Editing a nanobody against a Paenibacillus blue copper domain protein

The target is a blue (type 1) copper domain-containing protein from Paenibacillus: MDPAKFNGTTAASAPAEVKTYRIDIKEFSFGSEPLTVEAGSKVIFTNYDDMKHNAVAVDGSFASPLLAKGESYTVTLDKAGTIDYYCEPHKSFMTGQIIVK

The starting binder is this nanobody, numbered sequentially along its chain: QVQLQESGGGLVQPGGSLRLSCIASGRTSITGFMGWFRQVPGKERTFVSGIYLSDDGTYYVNSVKGRFTISRDRAKNTVYLQMNSLKPEDTAVYYCAAEDISGEDLYWGQGTQVTVSS

Here is the predicted structure of the unmutated complex.
């Protein structure tokens, strides 16, 4: 005697939490420490300097436009790994790193 | 190889002035950038001021704007940092940095101590 199969195609699951991280661009710096985030996280770059800055990944995974003071750029980082990035007009001394777990 | 030599540091009272010099020698057909960083013990080296040699564009962190002036002597491959209205929070080792036109690496000097104390 076959029991009837349950016709439930989904158990309700909570959606994965999307964490949002902020990188403040100030004093010609992205900060002194690598930022560690989880895969799928959002990262918001906000420029607080009078000089325009941007954030460009070495591996090509993101490239922001130049940001005026108070402007922001948001990227979603889906792939685990280490991302080196830089400010294009100030590449020699404005660099940063994001570690995606 | 680029070699950088800083000079002009010292002990000064608050409100005083110092002028730092950085002379570049060796392979001096670089650079897109020369500038000054500073480091307080136990903290990371941070940007202070810089100049791009291609267009003489100058840059300052906000905490030194109006007090510090970067300039260069093209004939002597020398960059200066005039530091006026010095404050105790300006106390640090000041490093000259330069890059060649390829932009791969910064070259660093040995550093010069600036101490602002009463």
């Amino acid at each position: 005697m076959d029991p009837a199969k349950f016709n439930g195609t989904t158990a309700a699951s909570a959606p994965a939490e999307v964490k949002t991280y902020r990188i403040d661009i100030k004093e010609f710096s992205f900060g002194s420490e690598p930022l560690t985030v989880e895969a799928g996280s959002k990262v918001i770059f906000t420029n607080y300097d009078d000089m325009k800055h941007n954030a460009v990944a070495v591996d090509g995974s993101f490239a922001s436009p130049l940001l005026a003071k108070g402007e922001s750029y948001t990227v979603t980082l889906d792939k685990a790994g280490t991302i080196d990035y830089y400010c294009e007009p100030h590449k020699s001394f404005m660099t940063g790193q994001i570690i995606v777990k | 190889q680029v070699q950088l030599q800083e000079s002009g540091g010292g002990l000064v009272q608050p409100g005083g002035s110092l002028r730092l010099s950085c002379i570049a020698s060796g392979r001096t057909s670089i650079t897109g950038f020369m500038g000054w960083f500073r480091q307080v013990p136990g903290k990371e080296r941070t940007f202070v001021s810089g100049i791009y040699l291609s267009d003489d564009g100058t840059y300052y962190v906000n905490s030194v704007k109006g007090r510090f002036t970067i300039s260069r002597d093209r004939a002597k491959n020398t960059v200066y940092l005039q530091m006026n209205s010095l404050k105790p929070e300006d106390t640090a080792v000041y490093y000259c940095a330069a890059e060649d036109i390829s932009g791969e690496d910064l070259y660093w000097g040995q550093g010069t101590q600036v101490t602002v104390s009463s």

Every structure and binding effect we discuss is predicted by computer rather than measured.

1. We begin by changing the binder's tyrosine 52 to valine, and the predicted verdict is that binding worsens. Tyr52, in CDR2, hydrogen-bonds to the backbone of the target's Pro89 and rests against its His90. Valine is shorter and has no hydroxyl, so it probably cannot do either job as well. The variant has no reliable pose, and the starting design remains the current lead.

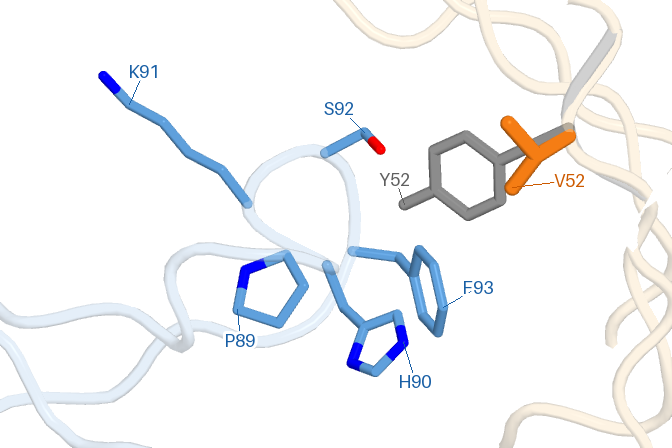
Tyrosine 52 to valine, overlaid on the earlier pose, with the old side chain gray, the new one orange and target residues Pro89 to Phe93 blue. Throughout, dashed lines are the polar contacts of just the one model drawn; only those that persist from model to model count as bonds in the text.

2. With tyrosine 52 to glutamate in place, predicted binding is weaker than for the current lead. Charged glutamate cannot donate a hydrogen bond to the target's Pro89 backbone and offers His90 no ring. That may be the cause, though the new contacts are uncertain.

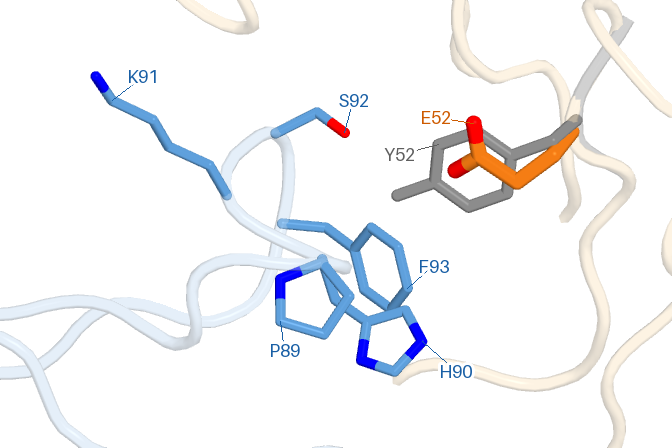
Tyrosine 52 to glutamate, overlaid on the earlier pose beside target residues Pro89 to Phe93.

3. Next, tyrosine 52 to methionine is evaluated, and the computed call is unfavorable. Methionine could in principle lie against the target's His90, but no dependable pose emerges. Flexible hydrophobic bulk alone seems a poor substitute for tyrosine.

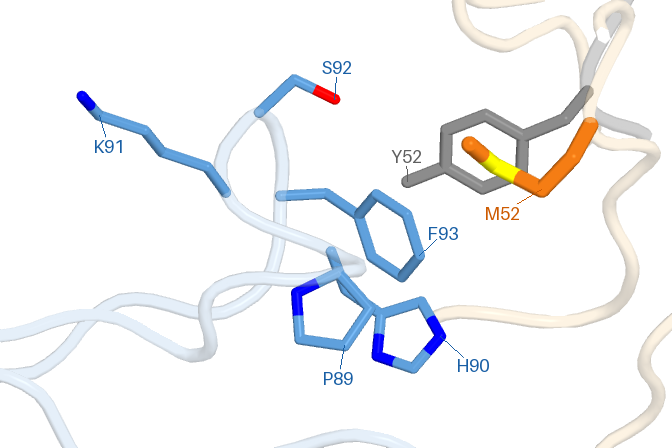
Tyrosine 52 to methionine, with target residues Pro89 to Phe93.

4. With tyrosine 52 to arginine, the binder is expected to rank far below the current lead. Arginine can donate hydrogen bonds, but its length and positive charge may sit badly beside the target's Pro89 and His90. We have no trustworthy structure to check that against.

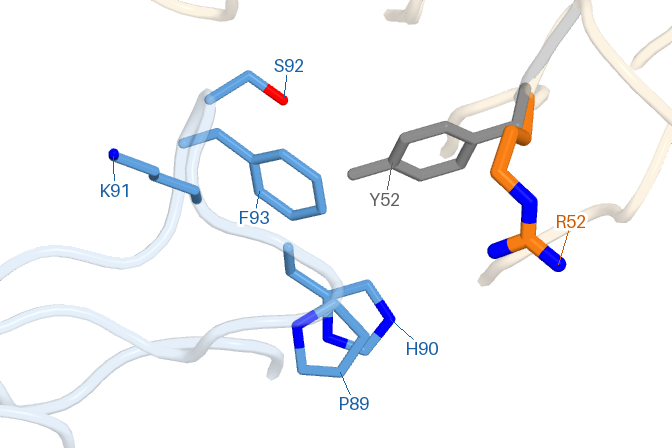
Tyrosine 52 to arginine, superimposed on the earlier pose near target residues Pro89 to Phe93.

5. Now take phenylalanine 33 to threonine, tyrosine 52 to glycine, glutamate 99 to aspartate and leucine 106 to lysine together: the predicted verdict is much worse binding. In the current lead, Phe33 in CDR1 and Leu106 in CDR3 lie against the target's Phe93, while the binder's Glu99 hydrogen-bonds to the target's Ser92. Removing rings and putting a charge at a hydrophobic contact plausibly undoes this patch, but the variant cannot be placed reliably, and no single edit can be blamed.

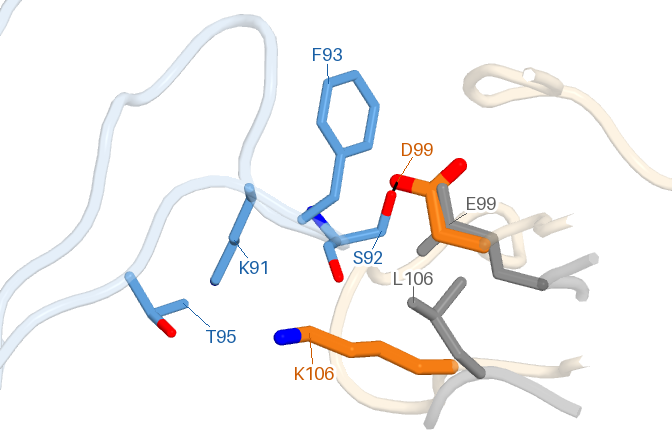
Leucine 106 to lysine and glutamate 99 to aspartate, with the target's Lys91, Ser92, Phe93 and Thr95.

6. With phenylalanine 33 to tyrosine and tyrosine 52 to valine in place, modelled binding is far weaker than for the current lead. Valine alone cost less, which suggests that the extra hydroxyl at position 33 adds to the damage. It may be awkward to bury against the target's Phe93, although the pose is unresolved.

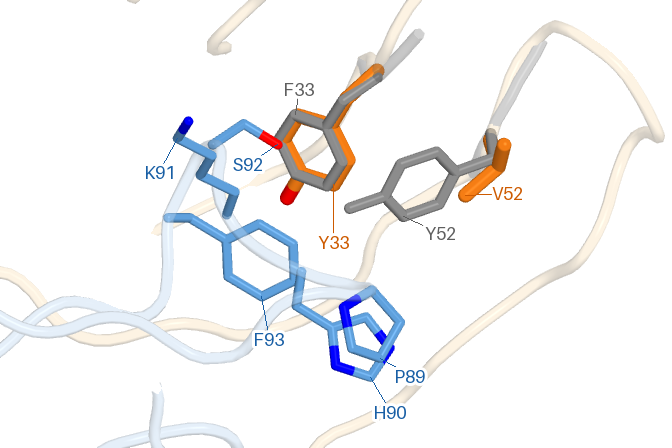
Tyrosine 52 to valine and phenylalanine 33 to tyrosine, overlaid on the earlier pose with target residues Pro89 to Phe93.

7. Phenylalanine 33 to asparagine, tyrosine 52 to phenylalanine, tyrosine 59 to asparagine and glutamate 99 to aspartate are evaluated together, and the prediction is strongly unfavorable. The binder's Tyr59, in CDR2, covers the target's Phe28 and Met51, much as Phe33 covers Phe93. Small polar asparagines probably serve these hydrophobic partners poorly. Without a settled pose, we cannot separate that from losing the hydroxyl at 52 or shortening residue 99.

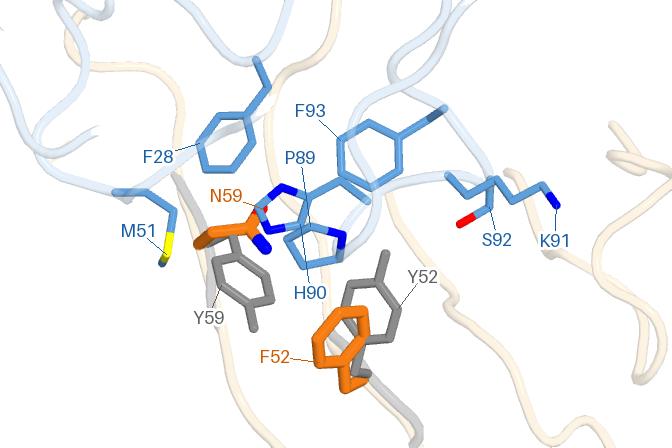
Tyrosine 52 to phenylalanine and tyrosine 59 to asparagine, set on the earlier pose with the target's Phe28, Met51 and Pro89 to Phe93.

8. With phenylalanine 33 to histidine, tyrosine 52 to tryptophan, glutamate 99 to threonine and leucine 106 to valine, the binder is predicted to fall far below the current lead. The old side chains all meet the target's loop from Pro89 to Phe93. A more polar ring, a bulkier ring and shorter CDR3 side chains may spoil that fit, but no clear arrangement emerges.

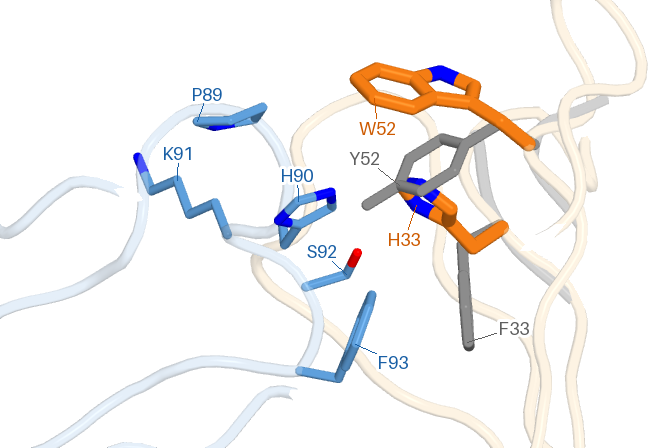
Tyrosine 52 to tryptophan and phenylalanine 33 to histidine, set on the earlier pose with target residues Pro89 to Phe93.

9. For tyrosine 59 to valine with serine 102 to asparagine, the predicted verdict is improved binding. Val59 still meets the target's Phe28 and Met51, so a compact hydrophobic group appears sufficient there. Binder residue 102, in CDR3, has no lasting contact before or after. These contacts do not explain the gain, and both edits go forward in the current lead.

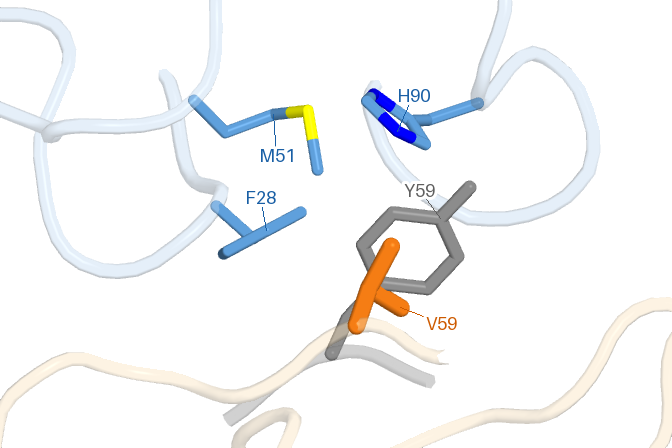
Tyrosine 59 to valine, with the target's Phe28, Met51 and His90.

10. With tyrosine 52 to glutamate, glycine 103 to alanine, glutamate 104 to aspartate and leucine 106 to isoleucine, computed binding is much weaker. In the current lead, Tyr52 now only grazes the target's Pro89 and His90. Along CDR3, Gly103 brushes the target's Lys91 and Ser92, Glu104 forms a salt bridge with Lys91, and Leu106 leans on Ser92. Glutamate at 52 was already unfavorable, and a shorter acid at 104 might strain the bridge, but the new pose is uncertain.

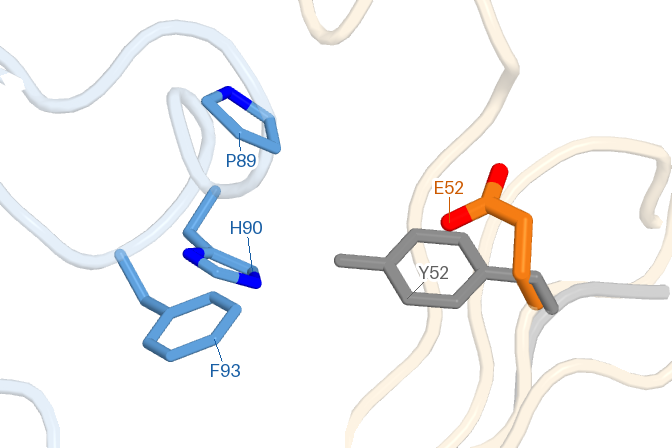
Tyrosine 52 to glutamate, overlaid on the earlier pose with the target's Pro89, His90 and Phe93.

11. Tyrosine 52 to aspartate is evaluated alone, and the computed call is strongly unfavorable. Tyrosine's light contact with the target's Pro89 and His90 hardly explains so large a loss. Perhaps the ring helps steady this version of the binder, since the variant finds no convincing placement.

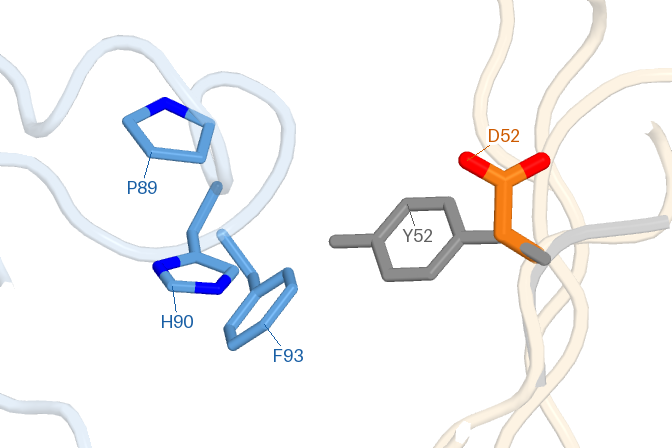
Tyrosine 52 to aspartate, superimposed on the earlier pose with the target's Pro89, His90 and Phe93.

12. With glutamate 99 to leucine, the binder is expected to rank below the current lead. Leucine gives up the hydrogen bond to the target's Ser92 and settles against His90 and Phe93. The pose shifts, taking the binder's Phe33 and Phe47 off Phe93, and its Val59 off the target's Met51. Here, a reasonable local contact seems to cost too much elsewhere.

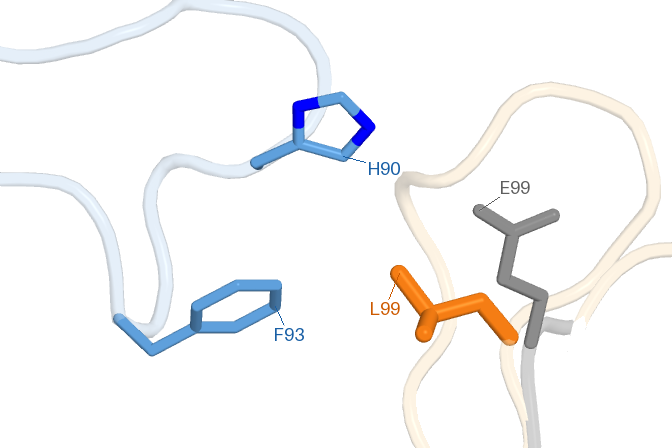
Glutamate 99 to leucine beside the target's His90 and Phe93, with the old binder overlaid on the new pose.

13. For tyrosine 52 to aspartate, glycine 57 to alanine, glutamate 99 to aspartate and leucine 106 to isoleucine, the predicted verdict is better binding. The binder shifts: Asp52 skims the target's Met51 and His90, and Ala57 in CDR2 gains a contact with Met51. Asp99 trades the target's Ser92 for Phe93, while Ile106 reaches both. The binder's Phe33 gains the target's Phe28, Met51 and His90, although its Phe47 leaves Phe93 and its Lys65 loses a salt bridge to the target's Asp50. Broader hydrophobic packing plausibly outweighs those losses and makes Asp52, so costly alone, tolerable. The whole set is carried forward.

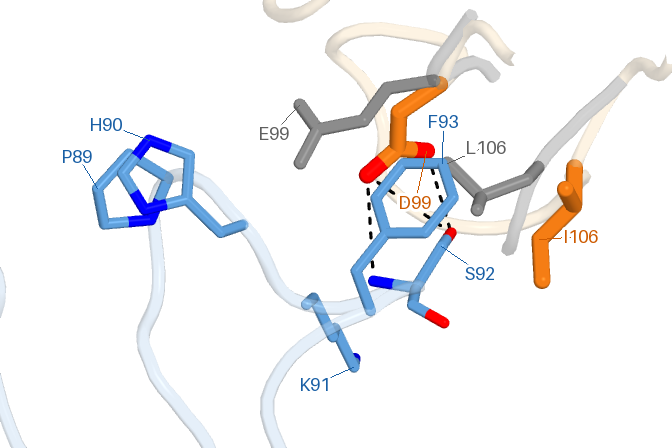
Glutamate 99 to aspartate and leucine 106 to isoleucine near target residues Pro89 to Phe93, with the old binder overlaid on the new pose.

14. With threonine 31 to valine and glycine 103 to alanine in place, predicted binding is about the same as for the current lead. Binder residue 31, in CDR1, makes no persistent contact either way. Gly103's backbone hydrogen bond to the target's Ser92 gives way to a faint touch, and the binder's Phe47 leaves the target's Glu27. The contacts do not tell us why this costs so little. Neither edit is kept.

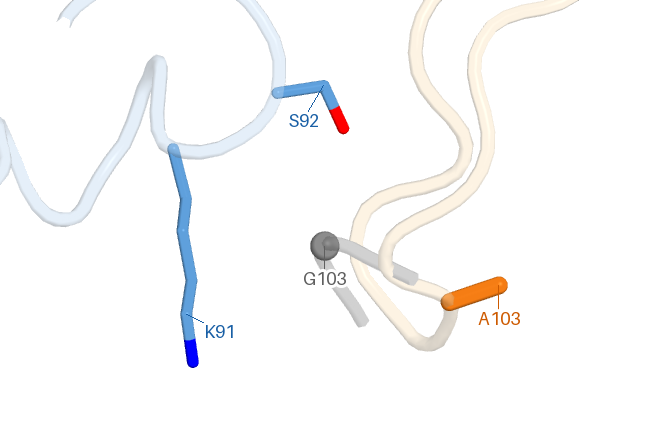
Glycine 103 to alanine, with the target's Lys91 and Ser92.

15. Valine 59 to tyrosine and glutamate 104 to aspartate are evaluated together, and the prediction is strongly unfavorable. The binder's Val59 now nestles among the target's Glu27, Phe28, Asp49 and Met51, whereas Glu104 only brushes Ser92. Tyrosine fitted the starting pose but may be too large for this one. With paired edits and no reliable new structure, that remains an inference.

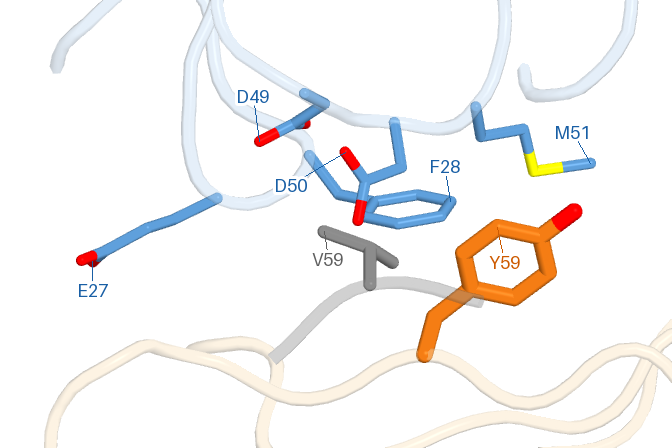
Valine 59 to tyrosine, with the target's Glu27, Phe28, Asp49, Asp50 and Met51.

16. With aspartate 99 to leucine, the binder is predicted to rank above the current lead. Leu99 keeps the contact with the target's Phe93 and adds His90, putting hydrocarbon against those rings in place of a charge. The binder's Gly103 gains a backbone-to-backbone hydrogen bond with the target's Lys91, and Glu104 gains a backbone hydrogen bond to Ser92. Leucine lost ground in trial 12, so the edits kept since then probably allow a pose that accommodates it. This edit stays.

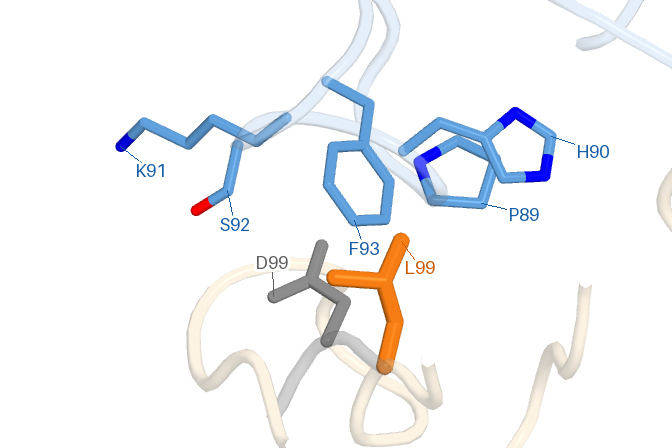
Aspartate 99 to leucine, with target residues Pro89 to Phe93.

That gives us the best design overall, predicted to bind far better than the start: QVQLQESGGGLVQPGGSLRLSCIASGRTSITGFMGWFRQVPGKERTFVSGIDLSDDATVYVNSVKGRFTISRDRAKNTVYLQMNSLKPEDTAVYYCAALDINGEDIYWGQGTQVTVSS

It carries tyrosine 52 to aspartate, glycine 57 to alanine, tyrosine 59 to valine, glutamate 99 to leucine, serine 102 to asparagine and leucine 106 to isoleucine, and its interface is modelled with confidence.

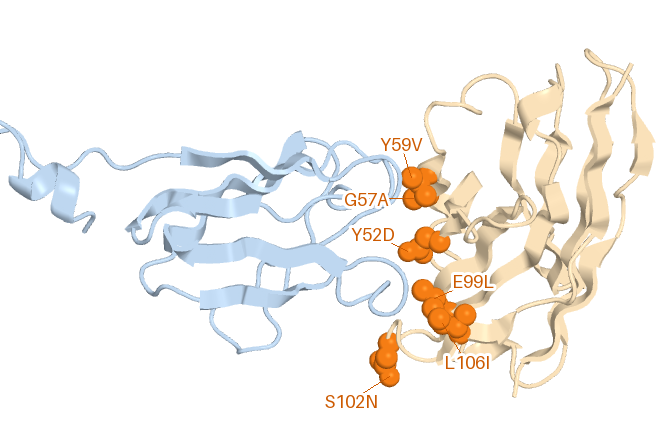
The whole final complex, with the target pale blue, the binder pale orange and side chains that differ from the start as orange spheres.

So what does this target want? The predictions favor hydrophobic cover for its Phe93, supplied by the binder's Phe33, Phe37, Ala97, Leu99, Ile106 and Trp108. Around the target's Phe28 and Met51, they favor compact nonpolar side chains at binder positions 57 and 59, supported by Phe47, with the ring of Phe33 spanning both patches. Polar contacts complete the modelled interface: the binder's Asn62 hydrogen-bonds to the target's Glu27, its Gly103 and Glu104 make backbone hydrogen bonds along the target's Lys91 and Ser92, and the acid of Glu104 pairs with Lys91.

The predictions disfavor designs with more polar residues at binder position 33, aspartate at 104 or tyrosine restored at 59, though each appears only alongside other edits. They also disfavor every lone replacement of Tyr52 tried. Above all, they favor judging each side chain in its setting, because Asp52 and Leu99 each hurt an earlier design, and both belong to the best one.